The binder covers a patch of a FeoA family protein made mainly of β-strands, where exposed leucine, isoleucine and valine side chains are bordered by charged residues, loops and helices.

Target sequence: MAMEAVMGGVVAKPQAQAPATVSGALPLAMLGEDEVATVCRVKGSSELRKHLSDLGLVEGAQVKVISRVDGDVIVNVKGARLALNRAMSSHVMVSL

Starting minibinder, 70 residues: MAKSRAKKSAEYIRFLRRFKRLVKKLAQLGEDARSFIFRAFKTKEQQELVLKLLERYLRRLERRRRRRRA

At the start, the binder's second helix lies across target Ile66, Val69 and Ile74, while its first strand and the adjoining loops reach target Leu55, Arg81 and Leu82. Each design adds mutations to the best binder so far, called the reference, and is compared with it. All structures and binding changes here come from computation, not from observation.

## Design 1

Is the Leu49→Lys/Lys52→Val/Leu53→Ile variant predicted to strengthen or weaken binding?

Prediction: It weakens binding. In the reference helix, Leu49 rests on target Asp72, Leu84 and Asn85, Lys52 forms a salt bridge with target Asp72, and Leu53 nestles among target Val69, Val73, Ile74 and their neighbours. The variant cannot be placed reliably, so which change does the harm is unclear.

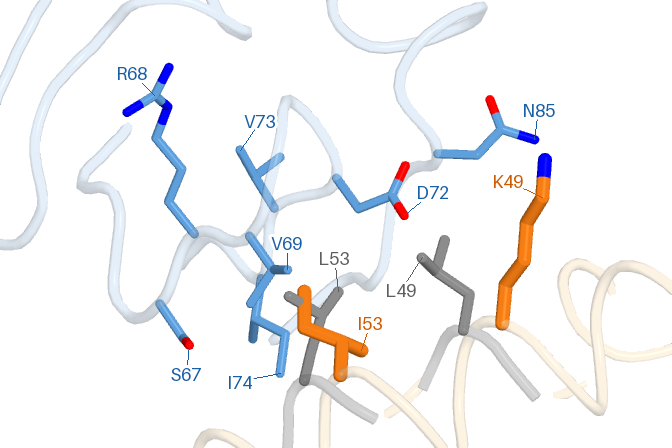
Leu53→Ile and Leu49→Lys near target Val69, Asp72, Ile74 and Asn85, with old side chains gray, new ones orange and target residues blue. Throughout, dashed lines are the polar contacts of just the one model drawn; the text counts only contacts that most of the models share.

## Design 2

How does Leu54→Gln change binding to the target?

Prediction: It erodes binding. Leu54, on the second helix, lies against target Ile74. The variant has no dependable docked structure, but polar glutamine is plausibly a poorer partner for that hydrophobic side chain.

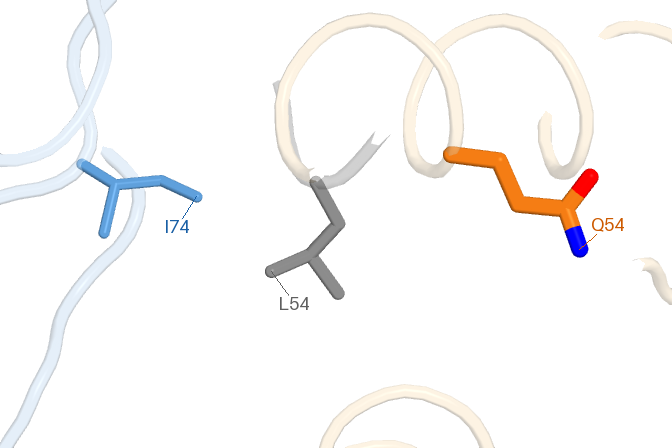
Leu54→Gln beside target Ile74, overlaid on the reference pose.

## Design 3

If I introduce Lys52→Phe/Leu53→Tyr, does binding go down?

Prediction: Yes, it drops sharply. Phenylalanine cannot keep Lys52's salt bridge to target Asp72, and tyrosine may be too bulky for Leu53's place between target Val69 and Ile74. Both explanations are inferences, since the variant's position on the target is uncertain.

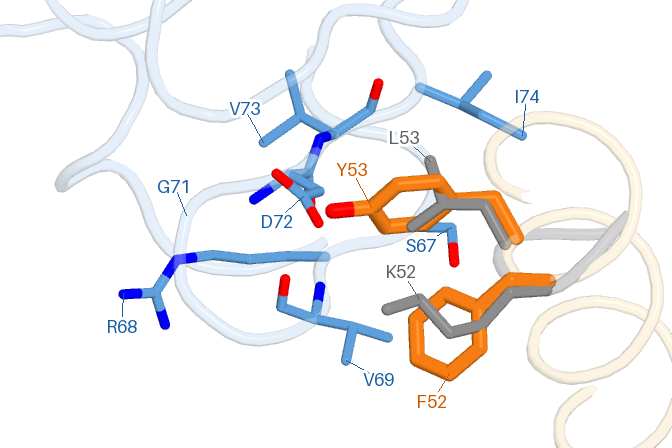
Leu53→Tyr and Lys52→Phe near target Val69, Asp72 and Ile74, overlaid on the reference pose.

## Design 4

Does Phe36→Tyr/Arg39→Trp/Leu49→Phe damage the interface?

Prediction: Yes, binding likely suffers. In the reference, loop residue Phe36 touches target Ile74 and Arg81, strand residue Arg39 meets target Leu55, and Leu49 reaches target Leu84. Bulkier aromatic groups may fit these sites poorly, though no trustworthy complex emerges to show it.

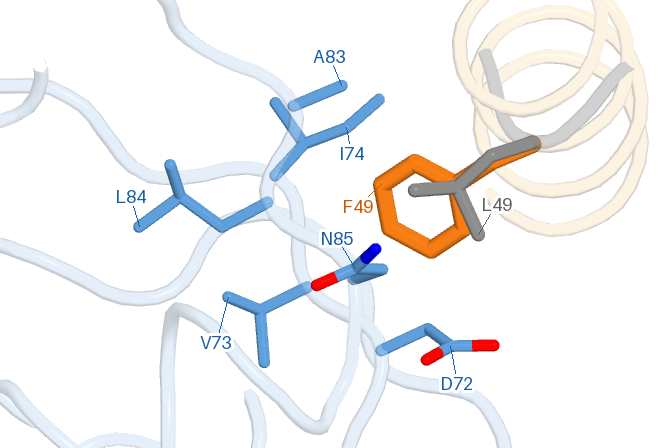
Leu49→Phe near target Asp72, Leu84 and Asn85, overlaid on the reference pose.

## Design 5

Briefly, what does Ser35→Glu/Phe36→Tyr do to binding?

Prediction: It impairs it. In the binder's loop, Ser35 only grazes target Arg81, while Phe36 leans on target Ile74 and Arg81. Glutamate could in principle pair with that arginine, but the variant finds no well-defined binding position.

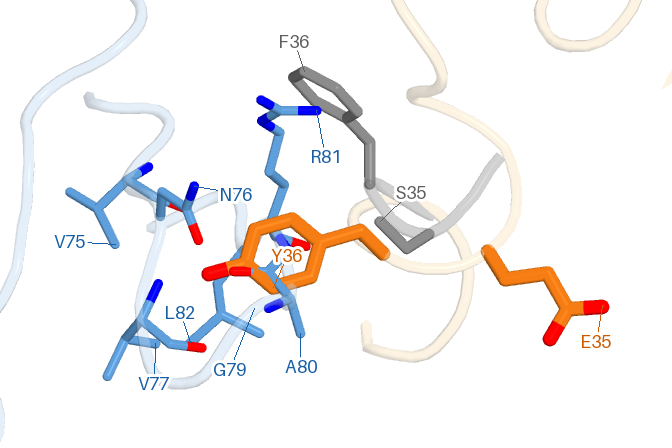
Phe36→Tyr and Ser35→Glu near target Arg81 and Leu82, overlaid on the reference pose.

## Design 6

Is Arg39→Glu/Leu49→Arg expected to strengthen or weaken binding?

Prediction: It strengthens binding, and this design becomes the reference. Where Arg39 meets only target Leu55, Glu39 also hydrogen-bonds to target His51, touches target Leu84 and Met88, and pairs its backbone with target Ala83. Arg49 forms a salt bridge with target Asp72, despite the nearby positive charge of target Arg86.

The binder shifts, giving up Lys52's salt bridge and Leu54's packing, while its Ile37 gains a backbone hydrogen bond to target Ala83. Better strand pairing may explain the gain, but neither mutation can be credited alone.

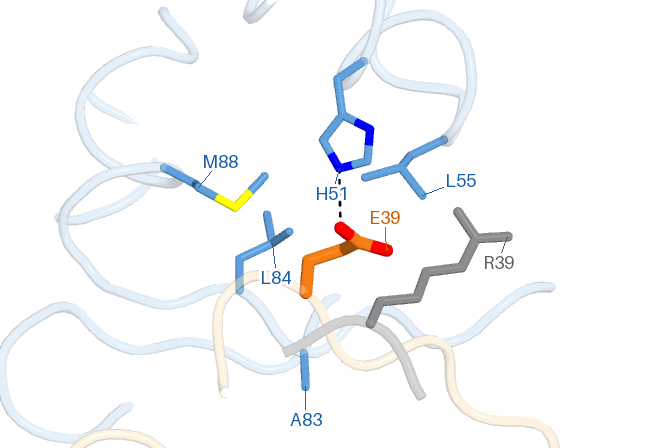
Arg39→Glu among target His51, Leu55, Ala83, Leu84 and Met88, with the old binder laid onto the new pose.

## Design 7

How does Arg56→Met/Tyr57→Thr change binding?

Prediction: It erodes binding severely. On the helix, Met56 still touches target Val69 but loses the salt bridge to target Glu33. Thr57 hydrogen-bonds to target Ser67 yet lacks the tyrosine's reach to target Ile66. Binder Glu39 also loses its backbone bond to target Ala83, suggesting that the disturbance spreads to the strand.

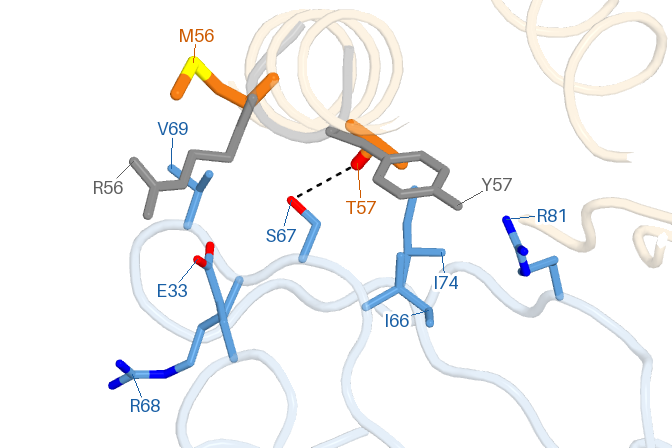
Tyr57→Thr and Arg56→Met near target Glu33, Ile66, Ser67 and Val69.

## Design 8

So if I introduce Phe38→Glu, does binding go down?

Prediction: Yes, it falls steeply. Phe38 covers target Ala83, whereas glutamate makes no lasting contact. Its strand neighbours Ile37 and Glu39 lose backbone hydrogen bonds to the target, so the ring probably helps hold the two strands together.

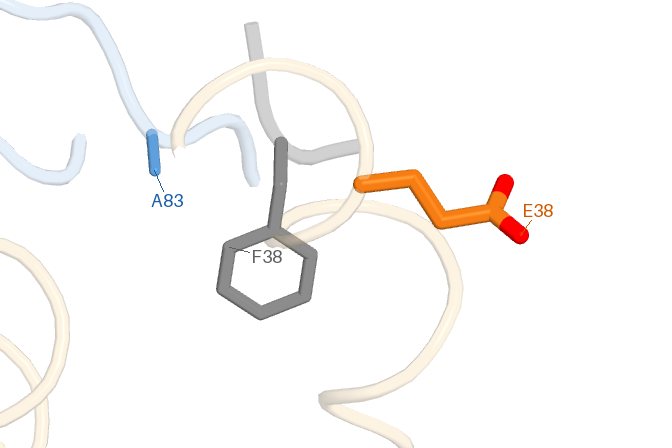
Phe38→Glu beside target Ala83.

## Design 9

Would Phe36→Ile/Leu54→Tyr damage the interface?

Prediction: Yes, binding likely suffers. Tyr54 makes fuller contact with target Ile74 than leucine does, but Ile36 loses phenylalanine's hold on that residue and only brushes target Arg81. Binder Glu39 also loses contacts with target Leu55 and Ala83. These losses apparently outweigh the added packing.

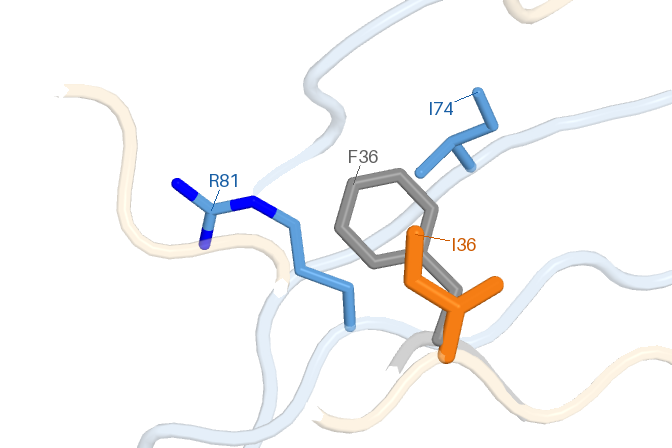
Phe36→Ile beside target Ile74 and Arg81.

## Design 10

In brief, what does Glu45→Arg/Gln46→Glu/Arg60→Lys do to binding?

Prediction: It improves it, and all three helix mutations enter the reference. Position 45 has no persistent target contact either way. Glu46 turns a glancing contact with target Asn85 into a hydrogen bond, and Lys60 keeps the salt bridges to target Glu33 and Asp34. Binder Glu39 gains a backbone bond to target Asn85. The new bonds may account for the gain, though no mutation is tested separately.

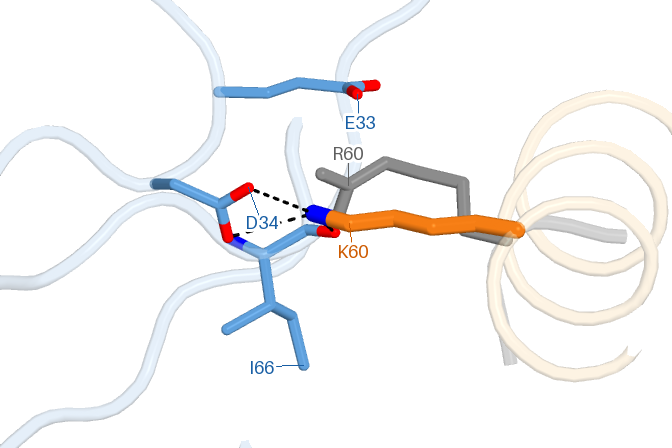
Arg60→Lys beside target Glu33, Asp34 and Ile66.

## Design 11

Is Leu53→Glu/Arg56→Lys/Tyr57→Thr predicted to strengthen or weaken binding?

Prediction: It weakens binding greatly. In the reference, these helix residues cover target Ile66, Val69 and Ile74, and Arg56 pairs with target Glu33. The variant cannot be docked with confidence. A likely difficulty is that Glu53 brings negative charge to a largely hydrophobic site beside target Asp72, while Thr57 offers less packing surface.

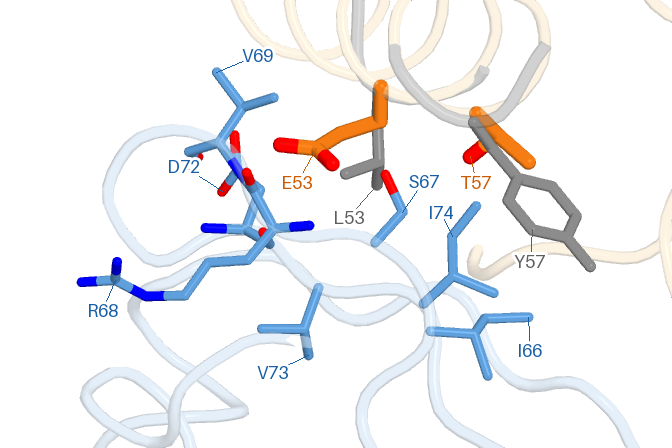
Leu53→Glu and Tyr57→Thr near target Ile66, Val69, Asp72 and Ile74, overlaid on the reference pose.

## Design 12

How does Glu31→Met/Phe36→Arg/Glu46→Asp change binding?

Prediction: It erodes binding badly. Met31 loses the loop's salt bridge to target Arg81. Arg36 bonds to that residue's backbone but gives up phenylalanine's packing on target Ile74 and Arg81, and the shorter Asp46 scarcely reaches target Asn85. The binder's strand also loses hydrogen bonds to target His51 and Ala83, so the damage may have several sources.

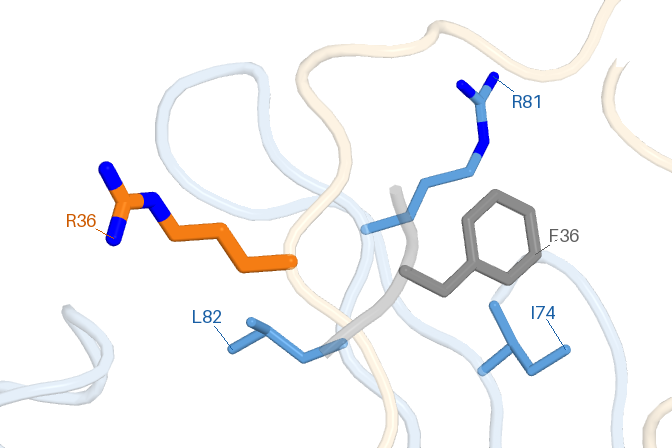
Phe36→Arg near target Ile74, Arg81 and Leu82.

## Design 13

If I make Glu31→Val/Glu39→Asp/Lys60→Ala, does binding go down?

Prediction: Yes, by a wide margin. Valine and alanine cannot form the reference's salt bridges to target Arg81, Glu33 and Asp34, and Asp39 may be too short to reach target His51 as glutamate does. Without a reliable structure for the variant, these remain inferences.

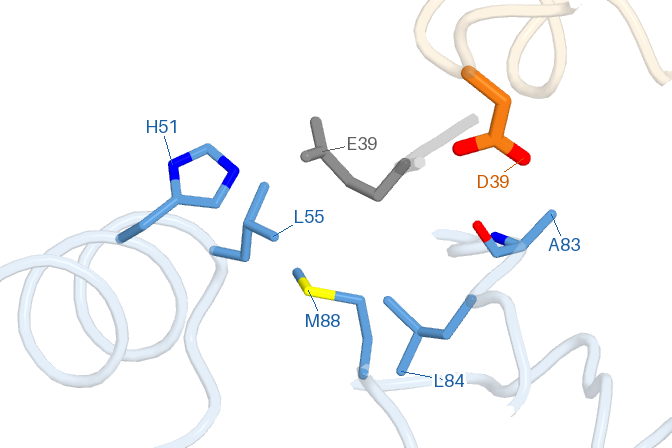
Glu39→Asp near target His51, Leu55 and Leu84, overlaid on the reference pose.

## Design 14

Can you tell me whether Ala40→Gly damages the interface?

Prediction: It likely benefits binding instead, and Gly40 is carried forward. This loop residue keeps its backbone hydrogen bond to target Asn85 but sheds alanine's packing on target Asn85 and Met88. Binder Glu46 loses its hydrogen bond too. The contacts do not explain the gain; perhaps glycine lets the backbone turn more easily at the strand's end.

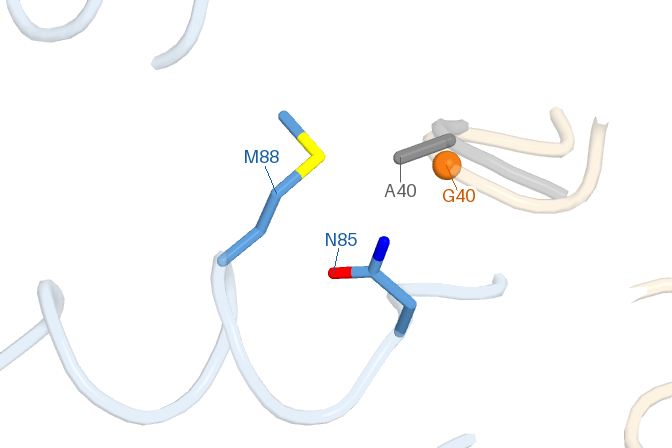
Ala40→Gly beside target Asn85 and Met88.

## Design 15

Briefly, how does binding fare with Phe36→Ile/Phe41→Tyr/Arg49→Lys?

Prediction: It is heavily impaired. In the loops, Ile36 adds contacts with target Leu82 and Ala83, and Tyr41 adds hydrogen bonds to target Asp72, Leu84 and Asn85. However, Lys49 lacks arginine's salt bridge to target Asp72, and binder Tyr57 leaves target Ser67. Those losses, or the cost of burying a hydroxyl, may outweigh the extra contacts.

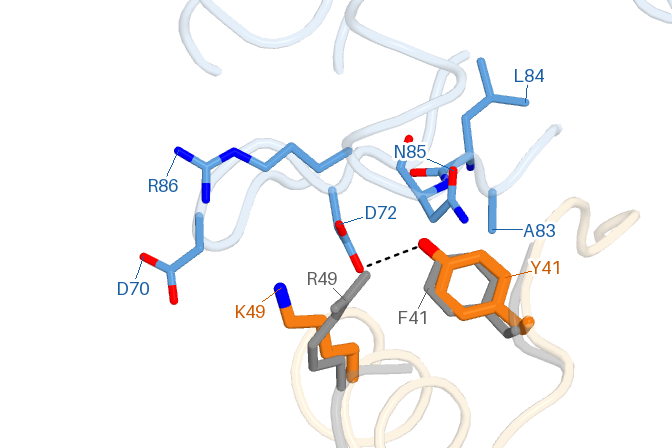
Phe41→Tyr and Arg49→Lys near target Asp72, Leu84, Asn85 and Arg86.

## Design 16

Is the Glu31→Val variant predicted to strengthen or weaken binding?

Prediction: Neither; binding stays about the same, and the reference keeps Glu31. Valine loses the salt bridge to target Arg81 and makes no stable contact in its place. That ion pair seems to contribute little, as is common for charges exposed to water.

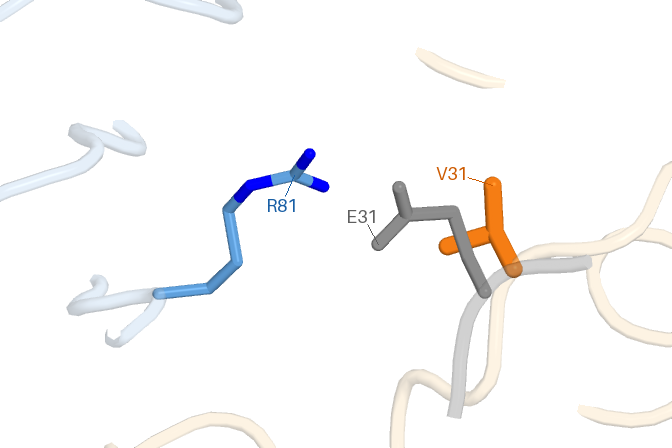
Glu31→Val beside target Arg81.

## Design 17

How does Glu46→Asp/Lys52→Gln/Leu53→Ile alter binding?

Prediction: It erodes binding. Binder positions 46 and 52 have little contact before or after. Ile53 retains most of leucine's partners but loses target Arg68, and elsewhere contacts with target Leu55, Glu33 and Asp34 lapse. Isoleucine branches closer to the backbone and may seat the helix less well, though its effect is not isolated.

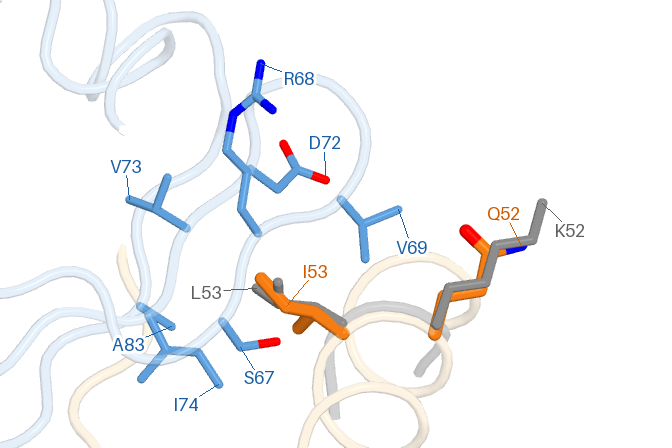
Leu53→Ile and Lys52→Gln near target Ser67, Arg68, Val69 and Ile74.

## Design 18

So with Arg56→Tyr, does binding go down?

Prediction: No, it holds roughly steady, and the reference is unchanged. Tyr56 still lies against target Glu33 and Val69, with a hydrogen bond replacing the salt bridge. Binder Lys60 picks up a salt bridge to target Glu33, which may offset that change and the lost hydrogen bonds to target Ser67 and Arg68.

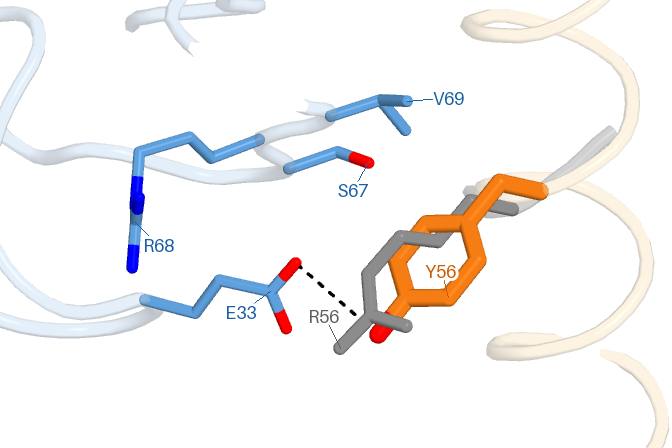
Arg56→Tyr near target Glu33, Ser67, Arg68 and Val69.

## Design 19

Does Phe38→Tyr/Arg56→His damage the interface?

Prediction: No, it likely benefits binding, and both mutations are kept. Tyr38 covers target Ala83 as phenylalanine does. His56 stays on target Val69 and hydrogen-bonds to target Glu33, whose salt bridge passes from binder position 56 to Lys60. Tyr56 produces a similar exchange without a gain, so the contacts do not reveal why this pair helps.

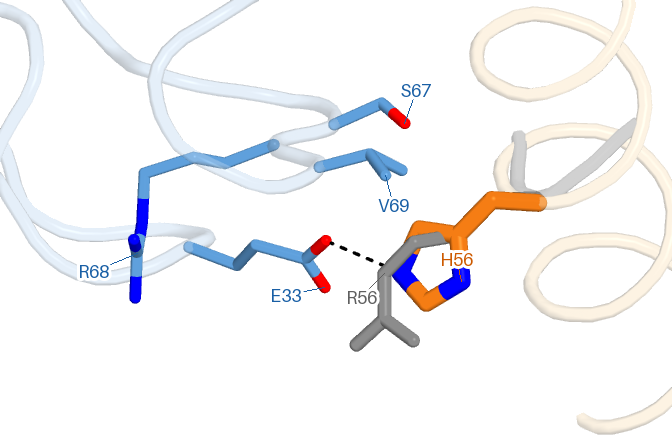
Arg56→His near target Glu33, Ser67, Arg68 and Val69.

## The resulting binder

Which design comes out best?

Design 19 does, with a confidently modelled interface and far better predicted binding than the start. It carries Phe38→Tyr/Arg39→Glu/Ala40→Gly/Glu45→Arg/Gln46→Glu/Leu49→Arg/Arg56→His/Arg60→Lys.

Final sequence: MAKSRAKKSAEYIRFLRRFKRLVKKLAQLGEDARSFIYEGFKTKREQERVLKLLEHYLRKLERRRRRRRA

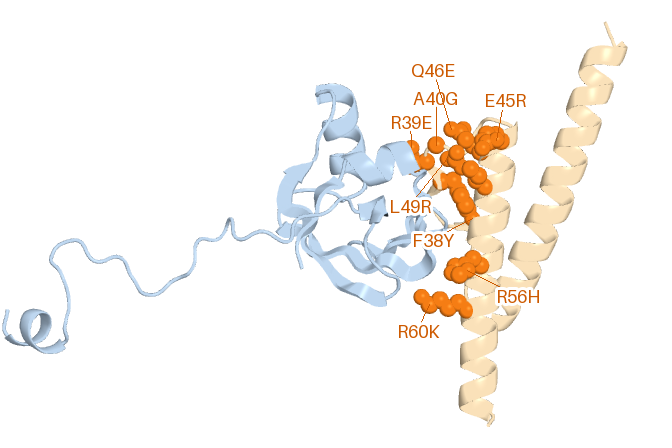
The whole final complex, with the target pale blue, the binder pale orange and side chains that differ from the start as orange spheres.

## What does this target want from a binder?

The predictions favor a binder strand whose Ile37 and Glu39 pair with the target backbone at Arg81, Ala83 and Asn85. They favor an aromatic ring at binder position 38, glutamate at 39 reaching target His51, and glycine at 40, flanked by phenylalanines at 36 and 41.

On the helix, they favor Leu53 and Tyr57 over the target's hydrophobic patch, Arg49 facing target Asp72, and a positive side chain at 60 facing target Glu33 and Asp34. Binder position 56 accepts arginine, tyrosine or histidine, each able to bond to target Glu33, and the charge at binder position 31 appears dispensable.

The clearest mutations to avoid are Phe38→Glu and, in the starting pose, Leu54→Gln, each predicted to weaken binding alone. Every design that replaces Phe36, Leu53 or Tyr57 also fares worse, although always with other mutations present. Overall, the predictions favor preserving the strand pairing and hydrophobic fit over simply adding contacts.